# Fitting a minibinder to a Tctex-type dynein light chain

How can a small protein cover exposed hydrophobic side chains while satisfying the charges and backbone groups around them? That is the problem posed by this site on the Tctex-type dynein light chain from Cyclophyllidea, where strands, loops and a helix meet. Every structure and outcome described here is a computational prediction, not a measurement.

Target sequence: MYGRNDYRGDEVSFEVIHKSSKRGSERRFMDESERRTTFVVDEVTNIVKESIENNIGSSSYVHTKVPQWTSTIVEQILNQLTKLGKPFKYIVTCVIMQKCGAGLHTASSCYWDNSTDGSCTVKWENKSMYFIVTVFGLAI

Starting minibinder, 68 residues: MTFEERRKEILESGKELIEFKPKHSSVLLEFKESGTANIYIYKKEDDEEPSIFISDAANAELIKKFFQ

Predicted complex (target, then binder):
Amino acid sequence: MYGRNDYRGDEVSFEVIHKSSKRGSERRFMDESERRTTFVVDEVTNIVKESIENNIGSSSYVHTKVPQWTSTIVEQILNQLTKLGKPFKYIVTCVIMQKCGAGLHTASSCYWDNSTDGSCTVKWENKSMYFIVTVFGLAI
Amino acid sequence: MTFEERRKEILESGKELIEFKPKHSSVLLEFKESGTANIYIYKKEDDEEPSIFISDAANAELIKKFFQ
């Protein structure tokens, strides 16, 4: 058996501390129960990216496919968000743009207030297309 | 236009409407014959404008499916 001791001390000490998006002086540790009932941006971002990658990948822009692509991607995102079992209703928008030599520059921010609602904008691209997907989570 | 004024306008127009009031907002989903939807999200019902407005969102039938 390969029994050589590898250096692994750094990897076993990682404890992820979740923080709410309140003002810094009022930060608190978010436990696992609270995470199950909140809008978690990184979780939503991953769902969005996976849906686009699985349906589009390296496909080239085809104008007549855009409605089908949009509908399929949005439906998959909504299905995966619903499977999280969180107390939200979701609204998803998806914009697909053909690259035409001009770049795409957008700016967005996600701001958590005293509200449990959330939002997340995901930008994705391949060689021929840009995708801009926004998810709104409305706490129920 | 406030939430109630918008709701009344949509109903008077004869368009299909889904009204939804989650914890922190009030939502109107207006479904048009074109197959698109307008989505109005009010943080406060007395605000003179929605906080979020999505005009002519495609896939109105998909939107209805997930709000039923």

Each variant is compared with the parent, the best design up to that point. Edits are always in the binder, and the residues they contact belong to the target.

## 1. V27F

V27, on binder strand 2, only grazes target L138. How does V27F alter predicted recognition of the target?

Result: Recognition worsens. No reliable bound arrangement emerges, perhaps because the ring needs more room than this position offers.

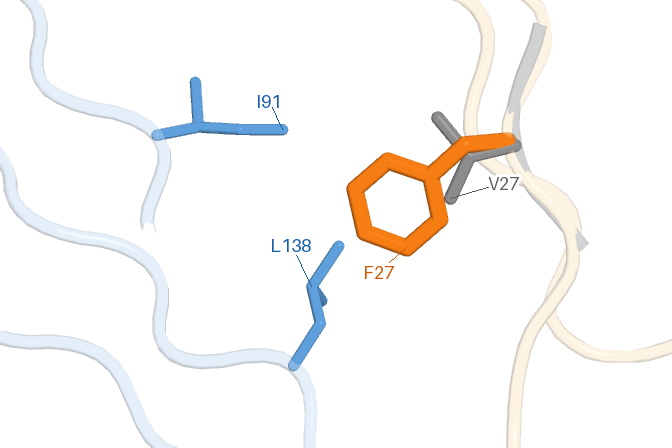
V27F overlaid on the parent's pose near target I91 and L138, with the old side chain gray, the new one orange and target residues blue. Only one of the repeated predictions is pictured each time, with dashes for its possible hydrogen bonds; the text goes by what most predictions agree on, which may be fewer bonds.

## 2. F20P and I41S

F20, on strand 1, rests against target K89, L138 and I140, while I41, on strand 3, lightly brushes I91 and L138. Do F20P and I41S give a better, worse or equivalent predicted binder?

Result: Worse binder, with an uncertain placement. Both edits remove hydrophobic bulk, and proline can disrupt a strand, but their effects cannot be separated.

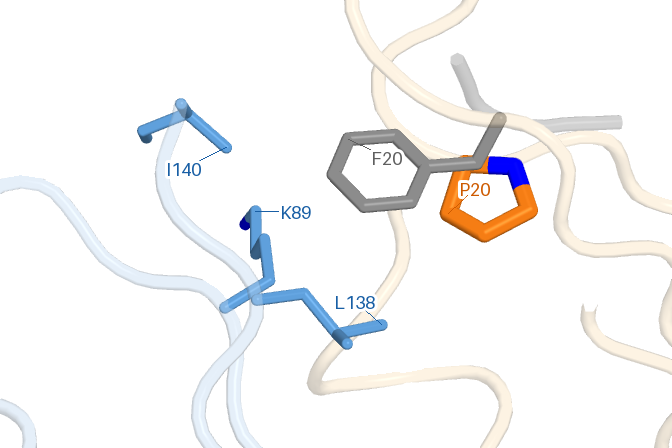
F20P overlaid on the parent's pose near target K89, L138 and I140.

## 3. F20W

F20 covers target L138, I140 and K89. Is F20W predicted to help or hurt?

Result: It hurts, and the model finds no convincing pose. Aromatic character alone seems insufficient, and the larger indole may fit poorly.

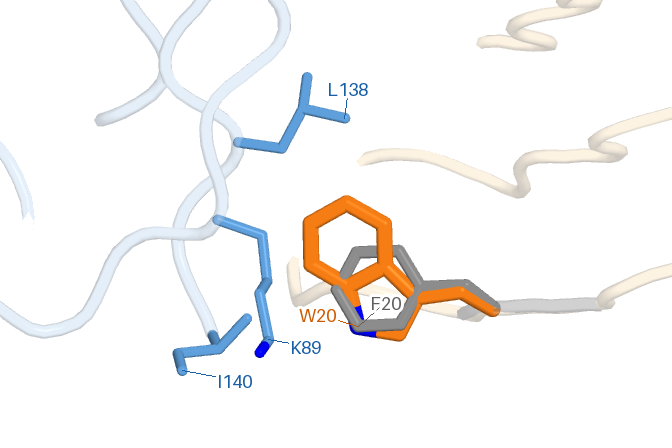
F20W overlaid on the parent's pose near target K89, L138 and I140.

## 4. P22Y

P22, in a binder loop, lies against target L138. Is the effect of P22Y on predicted affinity enhancing, neutral or detrimental?

Result: Detrimental. The binder has no dependable placement. Tyrosine may crowd the site or change the loop's shape.

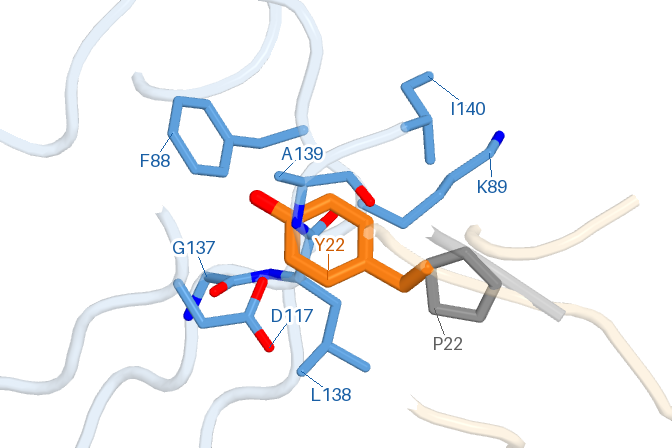
P22Y overlaid on the parent's pose near target K89, D117, L138 and I140.

## 5. P22Y and L62E

P22 touches target L138, and L62, on binder helix 2, meets V74 and E75. How do P22Y and L62E alter modelled recognition?

Result: Recognition worsens greatly, and the pose is unresolved. The loss exceeds that of P22Y alone, suggesting a further cost from placing glutamate beside hydrophobic V74 and negatively charged E75.

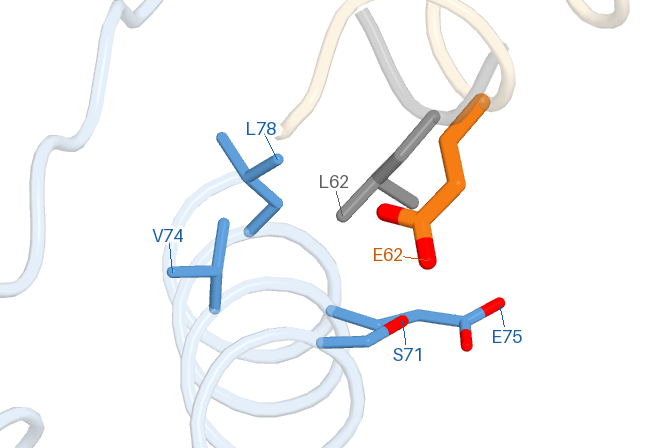
L62E overlaid on the parent's pose near target S71, V74, E75 and L78.

## 6. F20Q

The F20 ring contacts target K89, L138 and I140. Is the F20Q variant expected to be a better, worse or equivalent binder?

Result: A much worse binder, without a trustworthy pose. A flexible polar amide is probably a poor cover for this largely hydrophobic patch.

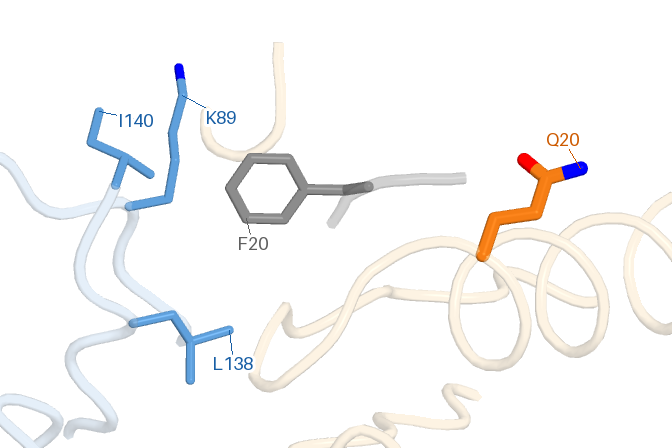
F20Q overlaid on the parent's pose near target K89, L138 and I140.

## 7. P22I

P22 sets its small ring against target L138. Does P22I help or hurt predicted binding?

Result: It hurts, leaving the placement in doubt. Hydrophobicity is retained, so the trouble may lie in isoleucine's shape, which branches close to the backbone.

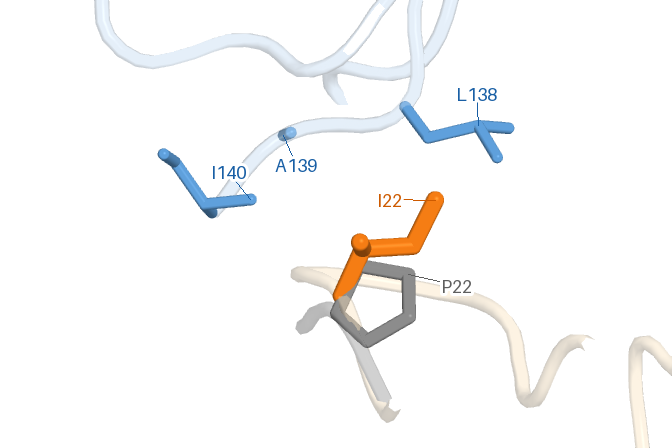
P22I overlaid on the parent's pose near target L138, A139 and I140.

## 8. F66W

F66, on helix 2, contacts target E75 and L78, and its backbone hydrogen-bonds to K89. Is F66W enhancing, neutral or detrimental for computed affinity?

Result: Neutral, so the parent stays. W66 keeps the L78 contact and K89 bond but loses E75. The larger ring appears to fit without adding anything useful.

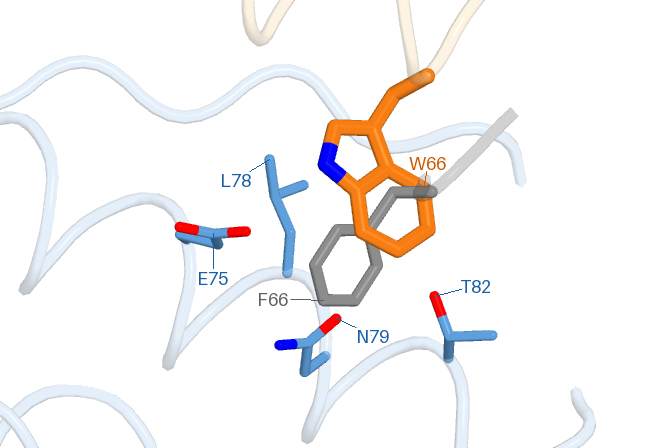
F66W near target E75, L78, N79 and T82.

## 9. I52L

I52, on strand 4, leans on target F136. How does I52L alter predicted recognition?

Result: Recognition is essentially unchanged, and the edit is not kept. Leucine also reaches F136, suggesting that either aliphatic shape serves.

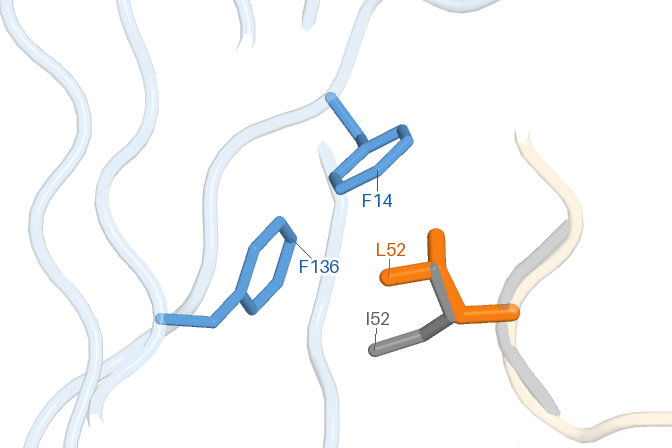
I52L near target F14 and F136, with the old binder overlaid on the new pose.

## 10. H24N and S55R

Loop residue H24 contacts target S115 and D117 and hydrogen-bonds to T116. S55, on strand 4, has no lasting target contact. Do H24N and S55R yield a better, worse or equivalent predicted binder?

Result: Better binder, and both edits enter the parent. N24 hydrogen-bonds to S115, T116 and D117, while R55 finds no stable partner. The pose moves, and binder N59 gains a hydrogen bond to target S71. An amide plausibly suits this polar loop, although neither edit is tested alone.

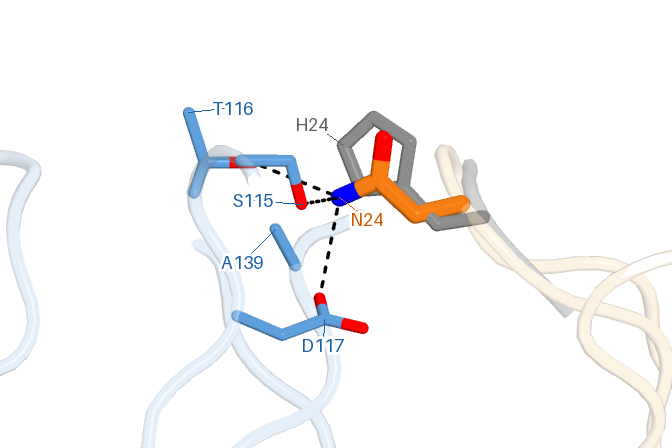
H24N near target S115, T116, D117 and A139.

## 11. P22L and L62I

In this parent, P22 touches target L138 and L62 touches E75. Are P22L and L62I predicted to help or hurt?

Result: Neither, and the parent stands. In a shifted pose, L22 contacts K89 and L138, and I62 contacts S71 and E75. Binder N24, I41 and F67 also gain contacts, yet these bring no clear benefit. Proline is apparently replaceable in this setting.

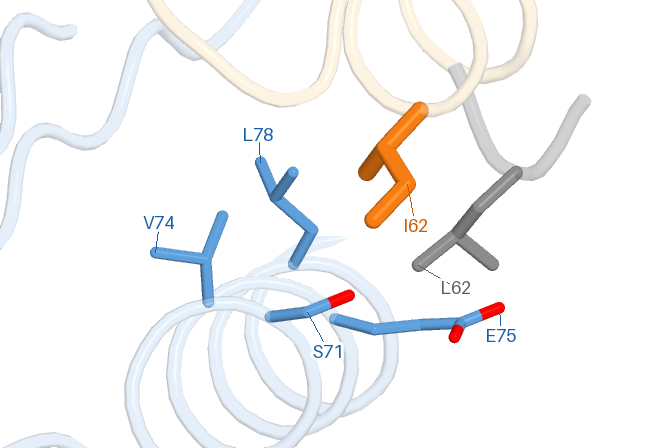
L62I near target S71, V74, E75 and L78.

## 12. F66H

F66 now lies against target L78 and N79, with its backbone bonded to K89. Is the expected effect of F66H on affinity enhancing, neutral or detrimental?

Result: Enhancing, and the edit is carried forward. H66 contacts L78, K89 and Y90, retains the K89 bond and adds a hydrogen bond to the Y90 backbone. A compact ring that also satisfies a backbone group may offer what phenylalanine and tryptophan do not.

As the pose adjusts, binder F20 gains contact with target L138, K43 with W112, and L62 with L78. The salt bridge from binder K65 to target E75 is lost.

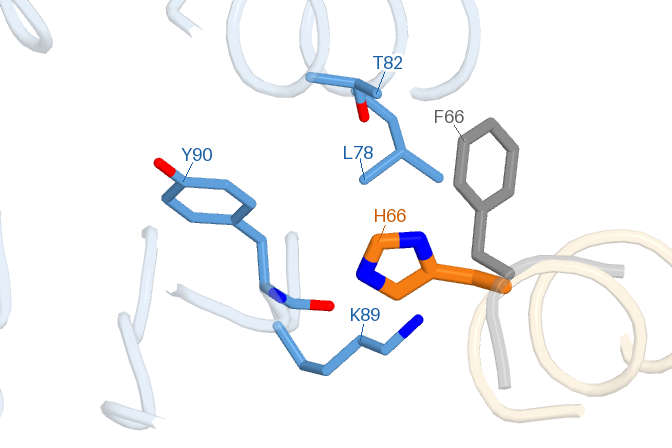
F66H near target L78, T82, K89 and Y90, with the old binder overlaid on the new pose.

## 13. L62W and F67M

On helix 2, L62 meets target V74, E75 and L78, and F67 meets K89 and I91. How do L62W and F67M alter modelled recognition?

Result: Recognition worsens sharply. W62 retains only L78, while M67 keeps both partners. The binder moves, and its F20 leaves target L138. Tryptophan's bulk may displace the helix, but losing the ring at 67 could also matter.

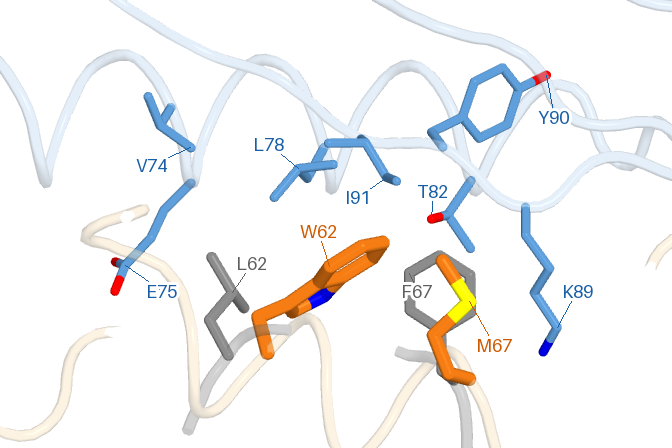
L62W and F67M near target V74, E75, L78, K89 and I91.

## 14. D56L

D56, on strand 4, contacts target R4. Does D56L make a better, worse or equivalent binder in the prediction?

Result: Better binder, and it becomes the parent. L56 rests against target D10. In the altered pose, binder S51 and F53 form backbone hydrogen bonds with the backbone of target E15 and S13, and I52 reaches F14. Binder I54 loses target T93, and L62 loses L78.

Removing a negative charge near D10 may let the strands pair, and leucine also favors strand geometry more than aspartate does.

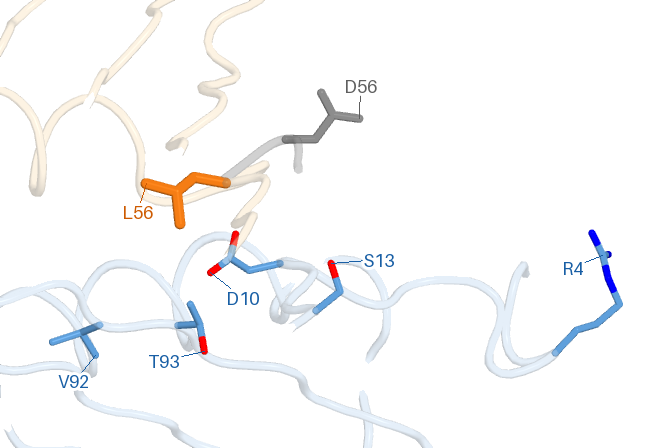
D56L near target R4, D10, S13, V92 and T93.

## 15. R55S and L62I

R55 now makes a salt bridge and a backbone-to-backbone hydrogen bond with target E11. L62 contacts S71, V74 and E75. Do R55S and L62I help or hurt computed binding?

Result: They hurt badly. S55 holds no steady contact, and I62 misses V74. With a change in pose, binder S51 loses its bond to target E15, and I52 leaves F14 and W112. Since L62I was tolerated alongside P22L, losing arginine is the likelier cause, though this remains an inference across different parents.

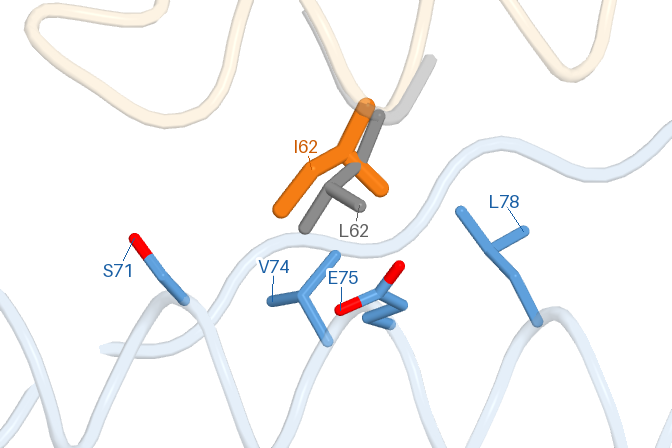
L62I near target S71, V74, E75 and L78.

## 16. I54G

I54, on strand 4, nestles against target V12, I91 and F136. Is I54G enhancing, neutral or detrimental for predicted affinity?

Result: Strongly detrimental. G54 makes no lasting contact, and the backbone bonds from binder S51, F53 and R55 to target E15, S13 and E11 disappear. Isoleucine probably anchors the pairing, whereas glycine leaves a gap and loosens the strand.

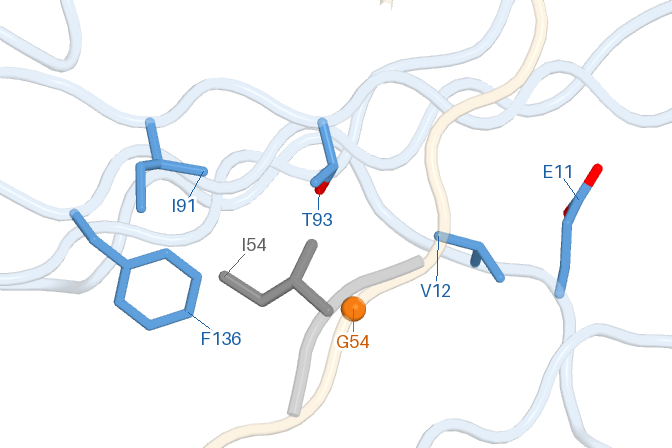
I54G near target E11, V12, I91, T93 and F136.

## What this target wants

The best design is variant 14, carrying H24N, S55R, D56L and F66H. It is predicted to be a far better binder than the starting design, with a confidently modelled interface.

Final sequence: MTFEERRKEILESGKELIEFKPKNSSVLLEFKESGTANIYIYKKEDDEEPSIFIRLAANAELIKKHFQ

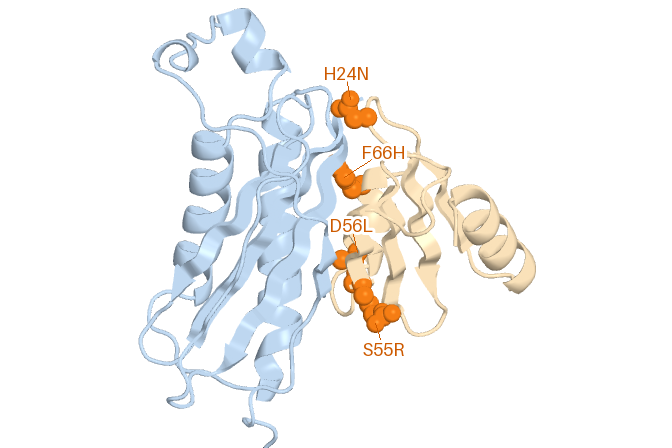
The final complex, with the target pale blue, the binder pale orange and the side chains that differ from the start shown as orange spheres.

The predictions favor a binder strand paired with the target backbone at E11, S13 and E15. That strand carries aliphatic side chains at 52 and 54 against target V12, F14, I91 and F136, arginine at 55 facing E11, and leucine at 56 beside D10.

On binder helix 2, they favor leucine at 62 against target V74 and histidine at 66 bonding to the Y90 backbone, with F67 retained over I91. Elsewhere, phenylalanine at 20 and proline at 22 cover target L138, the K23 backbone pairs with A139, and asparagine at 24 suits T116 and D117.

The modelled outcomes argue against glycine at 54, tryptophan or glutamine at 20, tyrosine or isoleucine at 22, and phenylalanine at 27. Evidence from paired edits also cautions against proline at 20, glutamate or tryptophan at 62, and giving up arginine at 55 once the strands are paired.